Interviewer: What is the target, and where is the site?

Designer: It is an acyl carrier protein from Actinomycetes. The modelled site centres on its C-terminal helix and tail, beside a lysine-bearing loop. Every structure and binding change here is computed rather than measured.

Interviewer: The target sequence is: MSTQLTLDELKEFLARAVGEDESVDLDGDVLDTNLMDLGFDSLAIIDTTSRLERHFKIKIPESAAADIETPRHLLDLVNQQVALAGSTV

The binder, an antibody Fv, starts as: VH: QVQLVQSGAEVKKPGASVKVSCKASGYTFEFSRINWMRQAPGQGLEWMGWILTFDGDTTYADKFQGRVTFTLDTSISTAYMELSRLRSDDTAVYYCARRPLAVLSIEDLNEIWGQGTLVTVSS VL: DVVMTQSPLSLPVTLGQPASISCRSSQSLDFYDGGNPLHWYLQKPGQSPQLLIYLASYRFSGVPDRFSGSGSGTDFTLKISRVEAEDVGVYYCMQGLQLPPTFGQGTKLEIK

This is the structural model for those sequences.
Amino acid sequence: MSTQLTLDELKEFLARAVGEDESVDLDGDVLDTNLMDLGFDSLAIIDTTSRLERHFKIKIPESAAADIETPRHLLDLVNQQVALAGSTV
Amino acid sequence: QVQLVQSGAEVKKPGASVKVSCKASGYTFEFSRINWMRQAPGQGLEWMGWILTFDGDTTYADKFQGRVTFTLDTSISTAYMELSRLRSDDTAVYYCARRPLAVLSIEDLNEIWGQGTLVTVSS
Amino acid sequence: DVVMTQSPLSLPVTLGQPASISCRSSQSLDFYDGGNPLHWYLQKPGQSPQLLIYLASYRFSGVPDRFSGSGSGTDFTLKISRVEAEDVGVYYCMQGLQLPPTFGQGTKLEIK
């Protein structure tokens, strides 16, 4: 029912970006851990971002996407656009 | 400079269809979310759905699912709303409104409304 | 659907005096780590709605600073510190958290 992205949902999206054979530990408090240190390369981050854009029917500005370093950055950026998309009427 | 111009008022009989146009000028049409709302005389606003201009993806409010269709003609920067099987309680002013699909900062939000199109459904 | 309830529905006010409009949602509009997707619109007589306040408290471009928004959760308020003649019209709150976006019934502000 909510249209906002939760951390648990983001973890699901991130896990899908590294494939079924990848070992990525997203348990615990990873919100401020660098995504590269968690095992996500640039392509995985781009793929995750594109999937989130499709799921929430939003676009993340390219300049903002370049600054994504942590799950928190991505979560905030998605939810900012979701909130703005829902404010059109 | 930046504006949405809607087609003129229409009078329709029950059972007919209406197609309202919403023409954009002064901004990039391909990167927009176009919302459609309506407002019955003396009443509040009701969201009908939206269309994304870059790929034509649509979302319809459940109330209008099956009766409303949103389309685009990108060559003329125009969005359309078609409502079918009209009935008297579809009498309303219909609005399009635009937001960009991406906003760099929360403070950079931009939103534009068309002037509205009165559709009167009478027997 | 999230029901938005405004009060009062009619608001006669004396020029230069403050005005306050309440908007209550049937569900919390709390949003992750940020504002609340609660927006305020003014529809002046004969015009389209225009955005005044978005995300509860951000003033839209060109909106005078006598307009302010506040609130969280289920309770939100729009304030006009000193009402001017051009402020007449119908004020709507709108939630953008859940589909479908939904509007309050409107508050008609008039000069008495």

Numbering is sequential along each chain; binder residues are marked VH or VL, and unmarked residues are the target's. What does VH V103P do?

Designer: The starting design has no reliable placement on the target, so this CDR-H3 valine's contacts are unknown. The mutation is predicted to be neutral. The placement stays uncertain, and the start remains the parent sequence, the best so far.

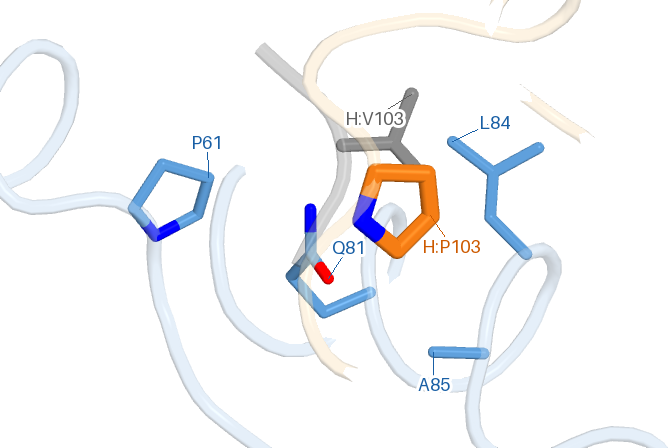
VH V103P is shown with P61, Q81, L84 and A85, the old side chain in gray, the new in orange and target residues in blue. Here and below, any dashes link polar atoms that lie close in one sampled model; the text goes by what most predictions agree on, which may be fewer bonds.

Interviewer: What about VH A97V + VL H39I, in CDR-H3 and CDR-L1?

Designer: The modelled interaction is essentially unchanged. No contacts can be assigned before or after, and neither mutation is kept.

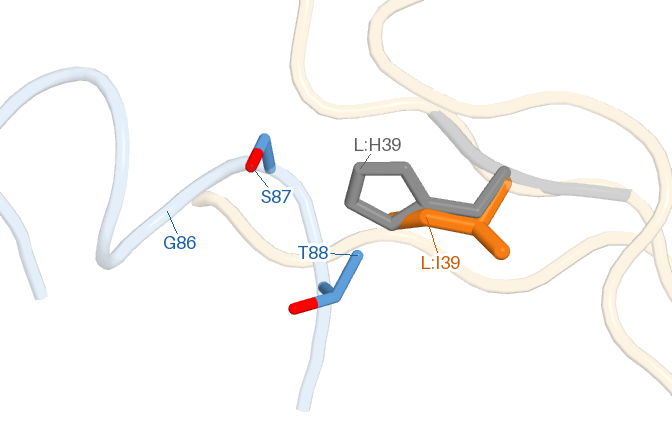
VL H39I is shown with G86, S87 and T88, the old binder overlaid on the new pose.

Interviewer: And VH V103T?

Designer: Threonine resembles valine in shape but adds a hydroxyl. It is predicted to be deleterious, though without a dependable structure the cause is unclear.

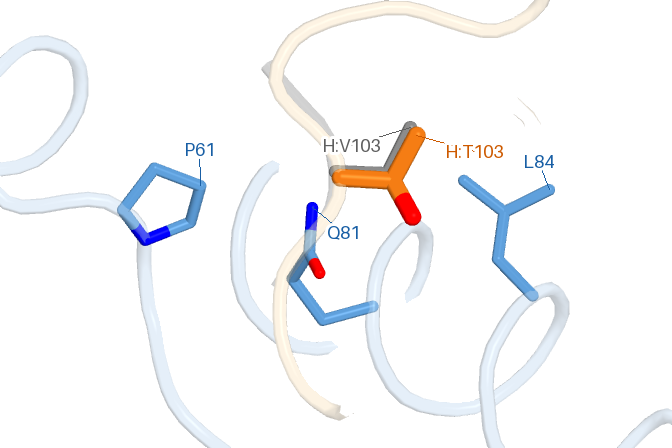
VH V103T is shown with P61, Q81 and L84.

Interviewer: How does VH R99Y + L101D fare?

Designer: CDR-H3 loses a positive charge and gains a negative one, and the modelled interaction gets weaker. The placement is too uncertain to say why.

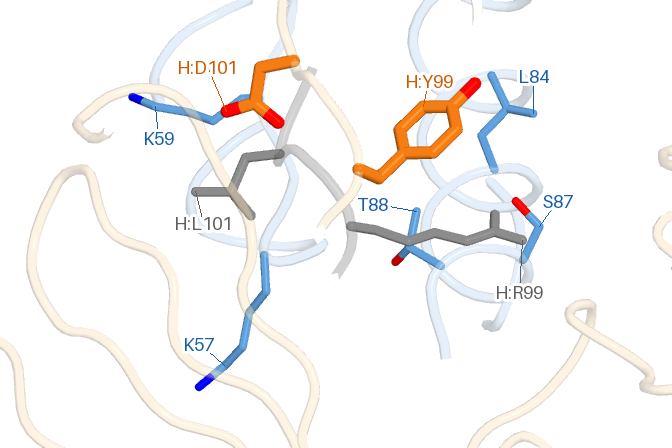
VH R99Y + L101D is shown with K57, K59, L84, S87 and T88.

Interviewer: And VH L109H + VL D30T?

Designer: Replacing this CDR-H3 leucine and CDR-L1 aspartate is predicted to be deleterious, again without trustworthy contacts. The parent sequence stands.

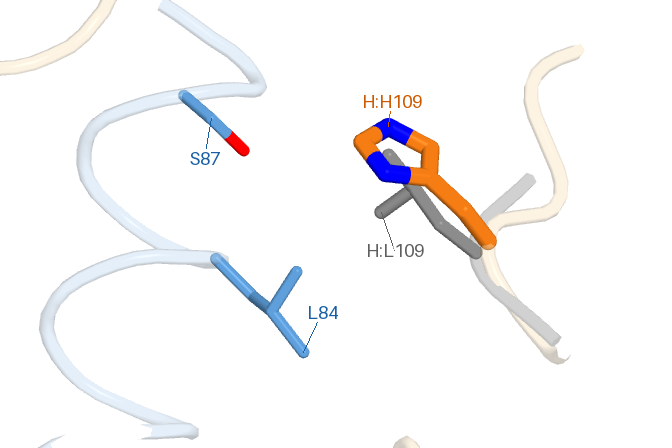
VH L109H is shown with L84 and S87.

Interviewer: What happens with VH F31D + A102G?

Designer: These sit in CDR-H1 and CDR-H3, with no known partners beforehand. The modelled interaction gets much stronger, and this mutant becomes the parent sequence. A defined pose appears: VH D31 grazes K59, while the backbone of VH G102 hydrogen-bonds to Q81 and to the K59 backbone. Glycine may let the loop approach closely, and aspartate should suit a nearby lysine, but their contributions cannot be separated.

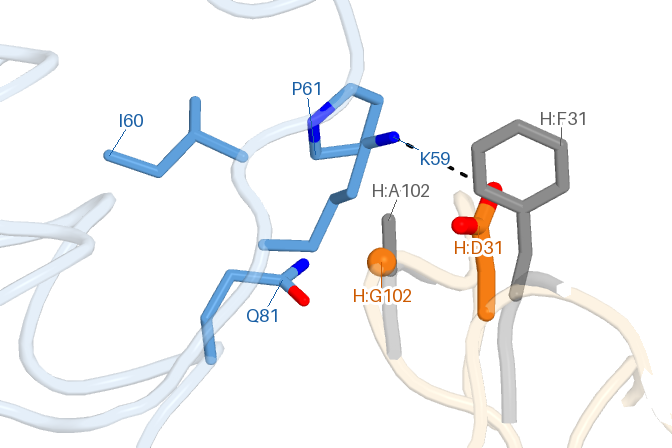
VH F31D + A102G is shown with K59, I60, P61 and Q81.

Interviewer: What about VH V103I + VL P37L?

Designer: VH V103 rests against L84 and bonds through its backbone to Q81; VL P37, in CDR-L1, has no consistent partner. The pair is predicted to be beneficial and is carried forward. Isoleucine keeps both contacts, and VL L37 reaches A83. Elsewhere, VH R33 gains a hydrogen bond to S87, and VH F54 meets K59. Together, the larger side chains plausibly cover the helix's nonpolar surface better.

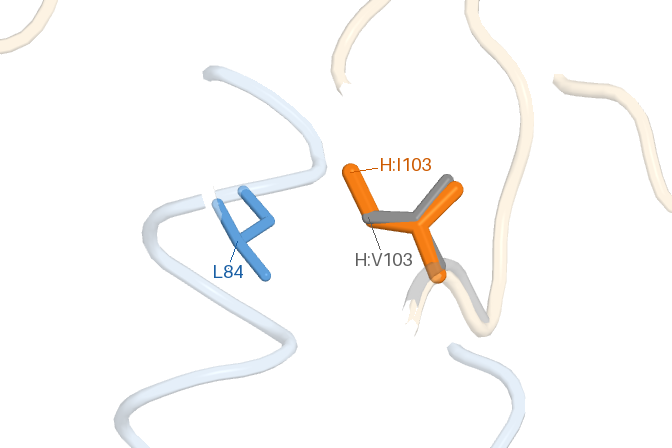
VH V103I is shown with L84.

Interviewer: And VL G35L?

Designer: This CDR-L1 glycine makes no lasting target contact. With leucine the modelled interaction gets stronger, so the mutation joins the parent sequence. VL L35 only brushes A83, but VH D31 settles against K59, and VH R33 meets A85 and bonds to the F56 backbone. VL Y32 loses a backbone hydrogen bond to Q4. The benefit may be indirect, through small adjustments across the interface.

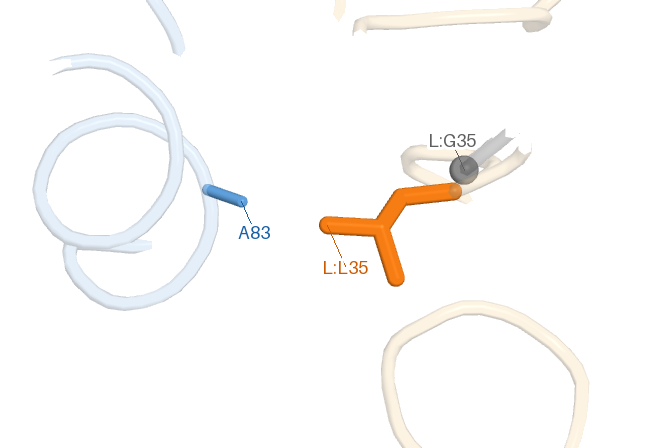
VL G35L is shown with A83.

Interviewer: What does VL Y32T + L97E do?

Designer: VL Y32 lies against Q4, L75, D76 and N79 and hydrogen-bonds to D76; VL L97, in CDR-L3, bonds through its backbone to T88. This mutant is predicted to be strongly deleterious. Glutamate preserves the T88 bond, but threonine reaches only Q4 and N79. Losing the ring is a likely cause, although the added charge could contribute.

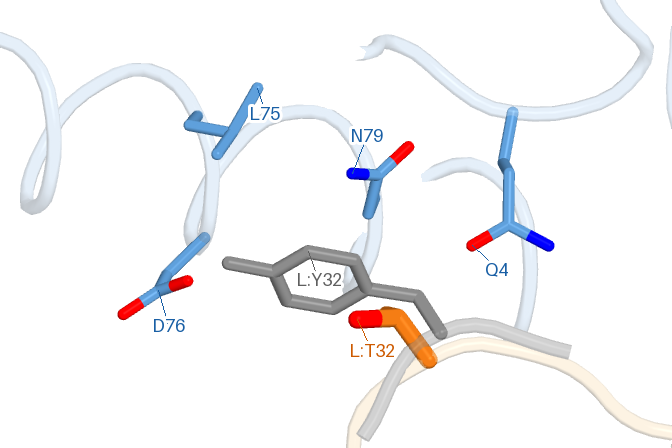
VL Y32T is shown with Q4, L75, D76 and N79.

Interviewer: How about VH R99V?

Designer: The arginine hydrogen-bonds to the L84 backbone and leans on A85. Without it, the modelled interaction gets weaker. Valine touches T88 and V89 instead, while VH R33 trades its bonds to the F56 and S87 backbones for one to A85. Arginine's long reach to the backbone at the helix end probably matters more than the new packing.

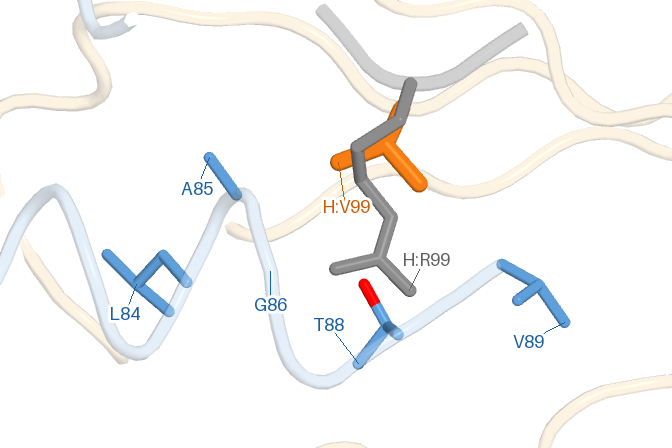
VH R99V is shown with L84, A85, G86, T88 and V89.

Interviewer: And VL F31E + G96N?

Designer: VL F31 nestles among Q4, N79, V82 and A83, and VL G96 pairs backbone to backbone with T88. The modelled interaction gets far weaker. The pose moves: glutamate bonds to T3 and retains Q4 but leaves the helix, while asparagine bonds to the G86 and T88 backbones. New polar contacts apparently cannot replace the aromatic packing, though either mutation could drive the shift.

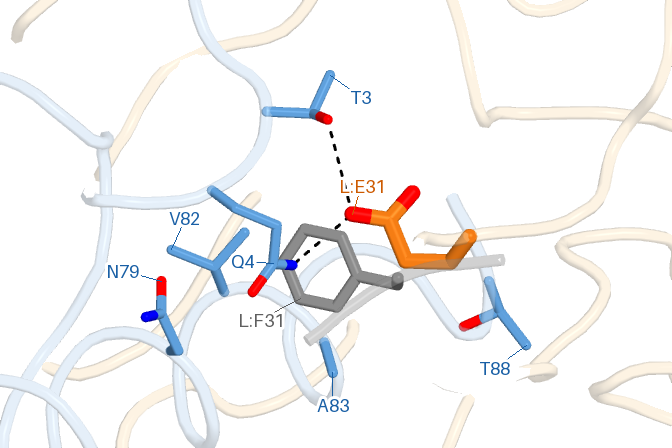
VL F31E is shown with T3, Q4, N79, V82, A83 and T88.

Interviewer: What about VH R99S + L104Y?

Designer: VH R99 holds L84 and A85, and VH L104 sits against P61. The combination is predicted to be deleterious. The binder shifts, with tyrosine still on P61 and serine merely skimming T88 and V89. That fits a need for arginine, without clearing the tyrosine of blame.

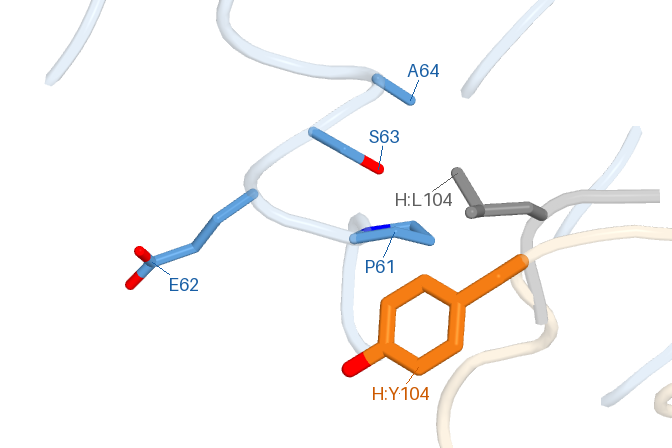
VH L104Y is shown with P61, E62, S63 and A64.

Interviewer: And VH L101Q?

Designer: The leucine contacts K59 and A85. Its replacement is predicted to be neutral and is not kept. Glutamine retains K59 and bonds to the K57 backbone, perhaps offsetting the packing lost at A85.

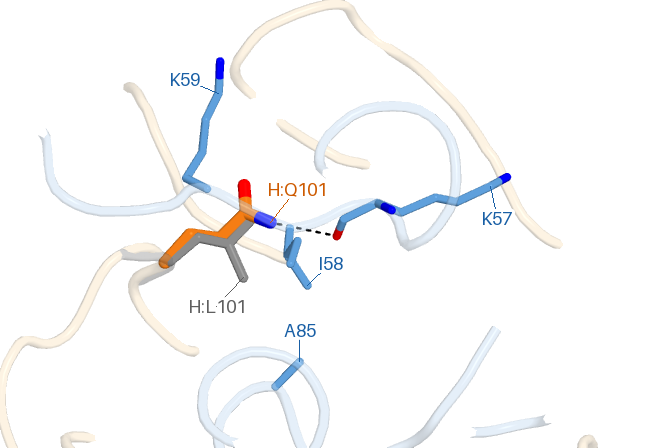
VH L101Q is shown with K57, I58, K59 and A85.

Interviewer: How does VL F31S + Y32V fare?

Designer: Between them, these rings cover Q4 and the helix face from L75 to A83. The modelled interaction gets much weaker. In an altered pose, serine scarcely reaches Q4 and A83, and valine keeps only Q4 and N79. Small side chains seem unable to span this surface.

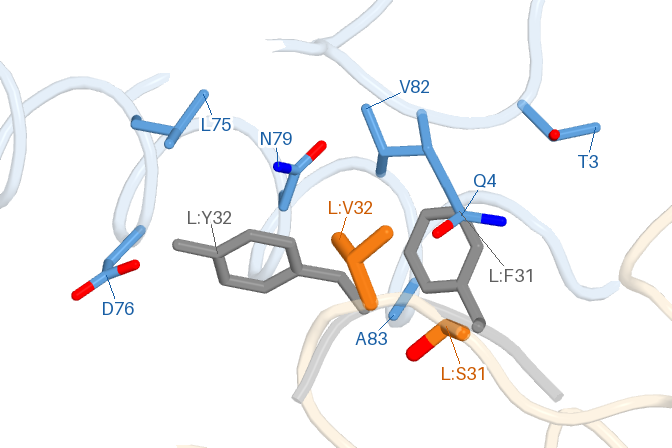
VL F31S + Y32V is shown with T3, Q4, L75, D76, N79, V82 and A83.

Interviewer: What about VH D31N + P100Q?

Designer: VH D31 lies against K59, while VH P100 has no regular partner. The pair is predicted to be neutral, leaving the parent sequence in place. Asparagine still meets K59 and glutamine finds no stable contact, suggesting that VH position 31 does not require a charge.

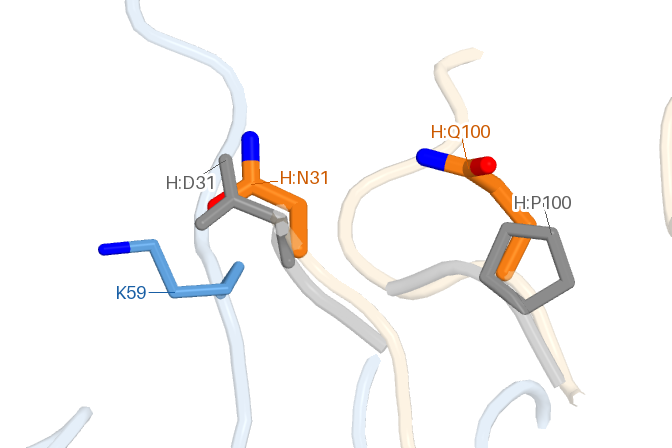
VH D31N + P100Q is shown with K59.

Interviewer: Which design ranks best overall?

Designer: The one carrying VH F31D + A102G + V103I and VL G35L + P37L. Its interface is confidently predicted, and its modelled interaction is far stronger than the start's. Its sequence is: VH: QVQLVQSGAEVKKPGASVKVSCKASGYTFEDSRINWMRQAPGQGLEWMGWILTFDGDTTYADKFQGRVTFTLDTSISTAYMELSRLRSDDTAVYYCARRPLGILSIEDLNEIWGQGTLVTVSS VL: DVVMTQSPLSLPVTLGQPASISCRSSQSLDFYDGLNLLHWYLQKPGQSPQLLIYLASYRFSGVPDRFSGSGSGTDFTLKISRVEAEDVGVYYCMQGLQLPPTFGQGTKLEIK

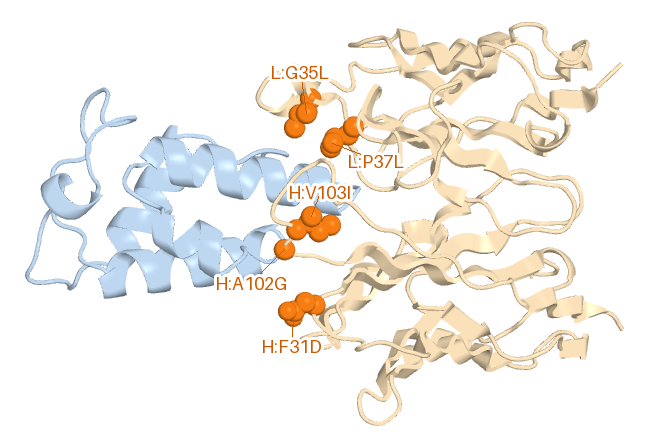
The whole final complex is shown with the target in pale blue, the binder in pale orange and side chains differing from the start as orange spheres.

Interviewer: What does this target want from a binder?

Designer: The predictions favor aromatic rings at VL 31 and 32 against the C-terminal helix, with nonpolar side chains covering A83 (VL L37 and L55) and L84 (VH I106 and L109). Leucine also beats glycine at VL 35, despite little direct contact.

They favor arginines at VH 33 and 99 to reach the target's backbone, VH D57 in a salt bridge with K57, and backbone bonds from VL G96 and L97 to T88. Near K59, they prefer a small polar residue at VH 31 together with glycine at VH 102.

They argue against swapping the CDR-L1 rings for small or charged residues, shortening VH R99, or, at least in the starting background, putting threonine at VH 103.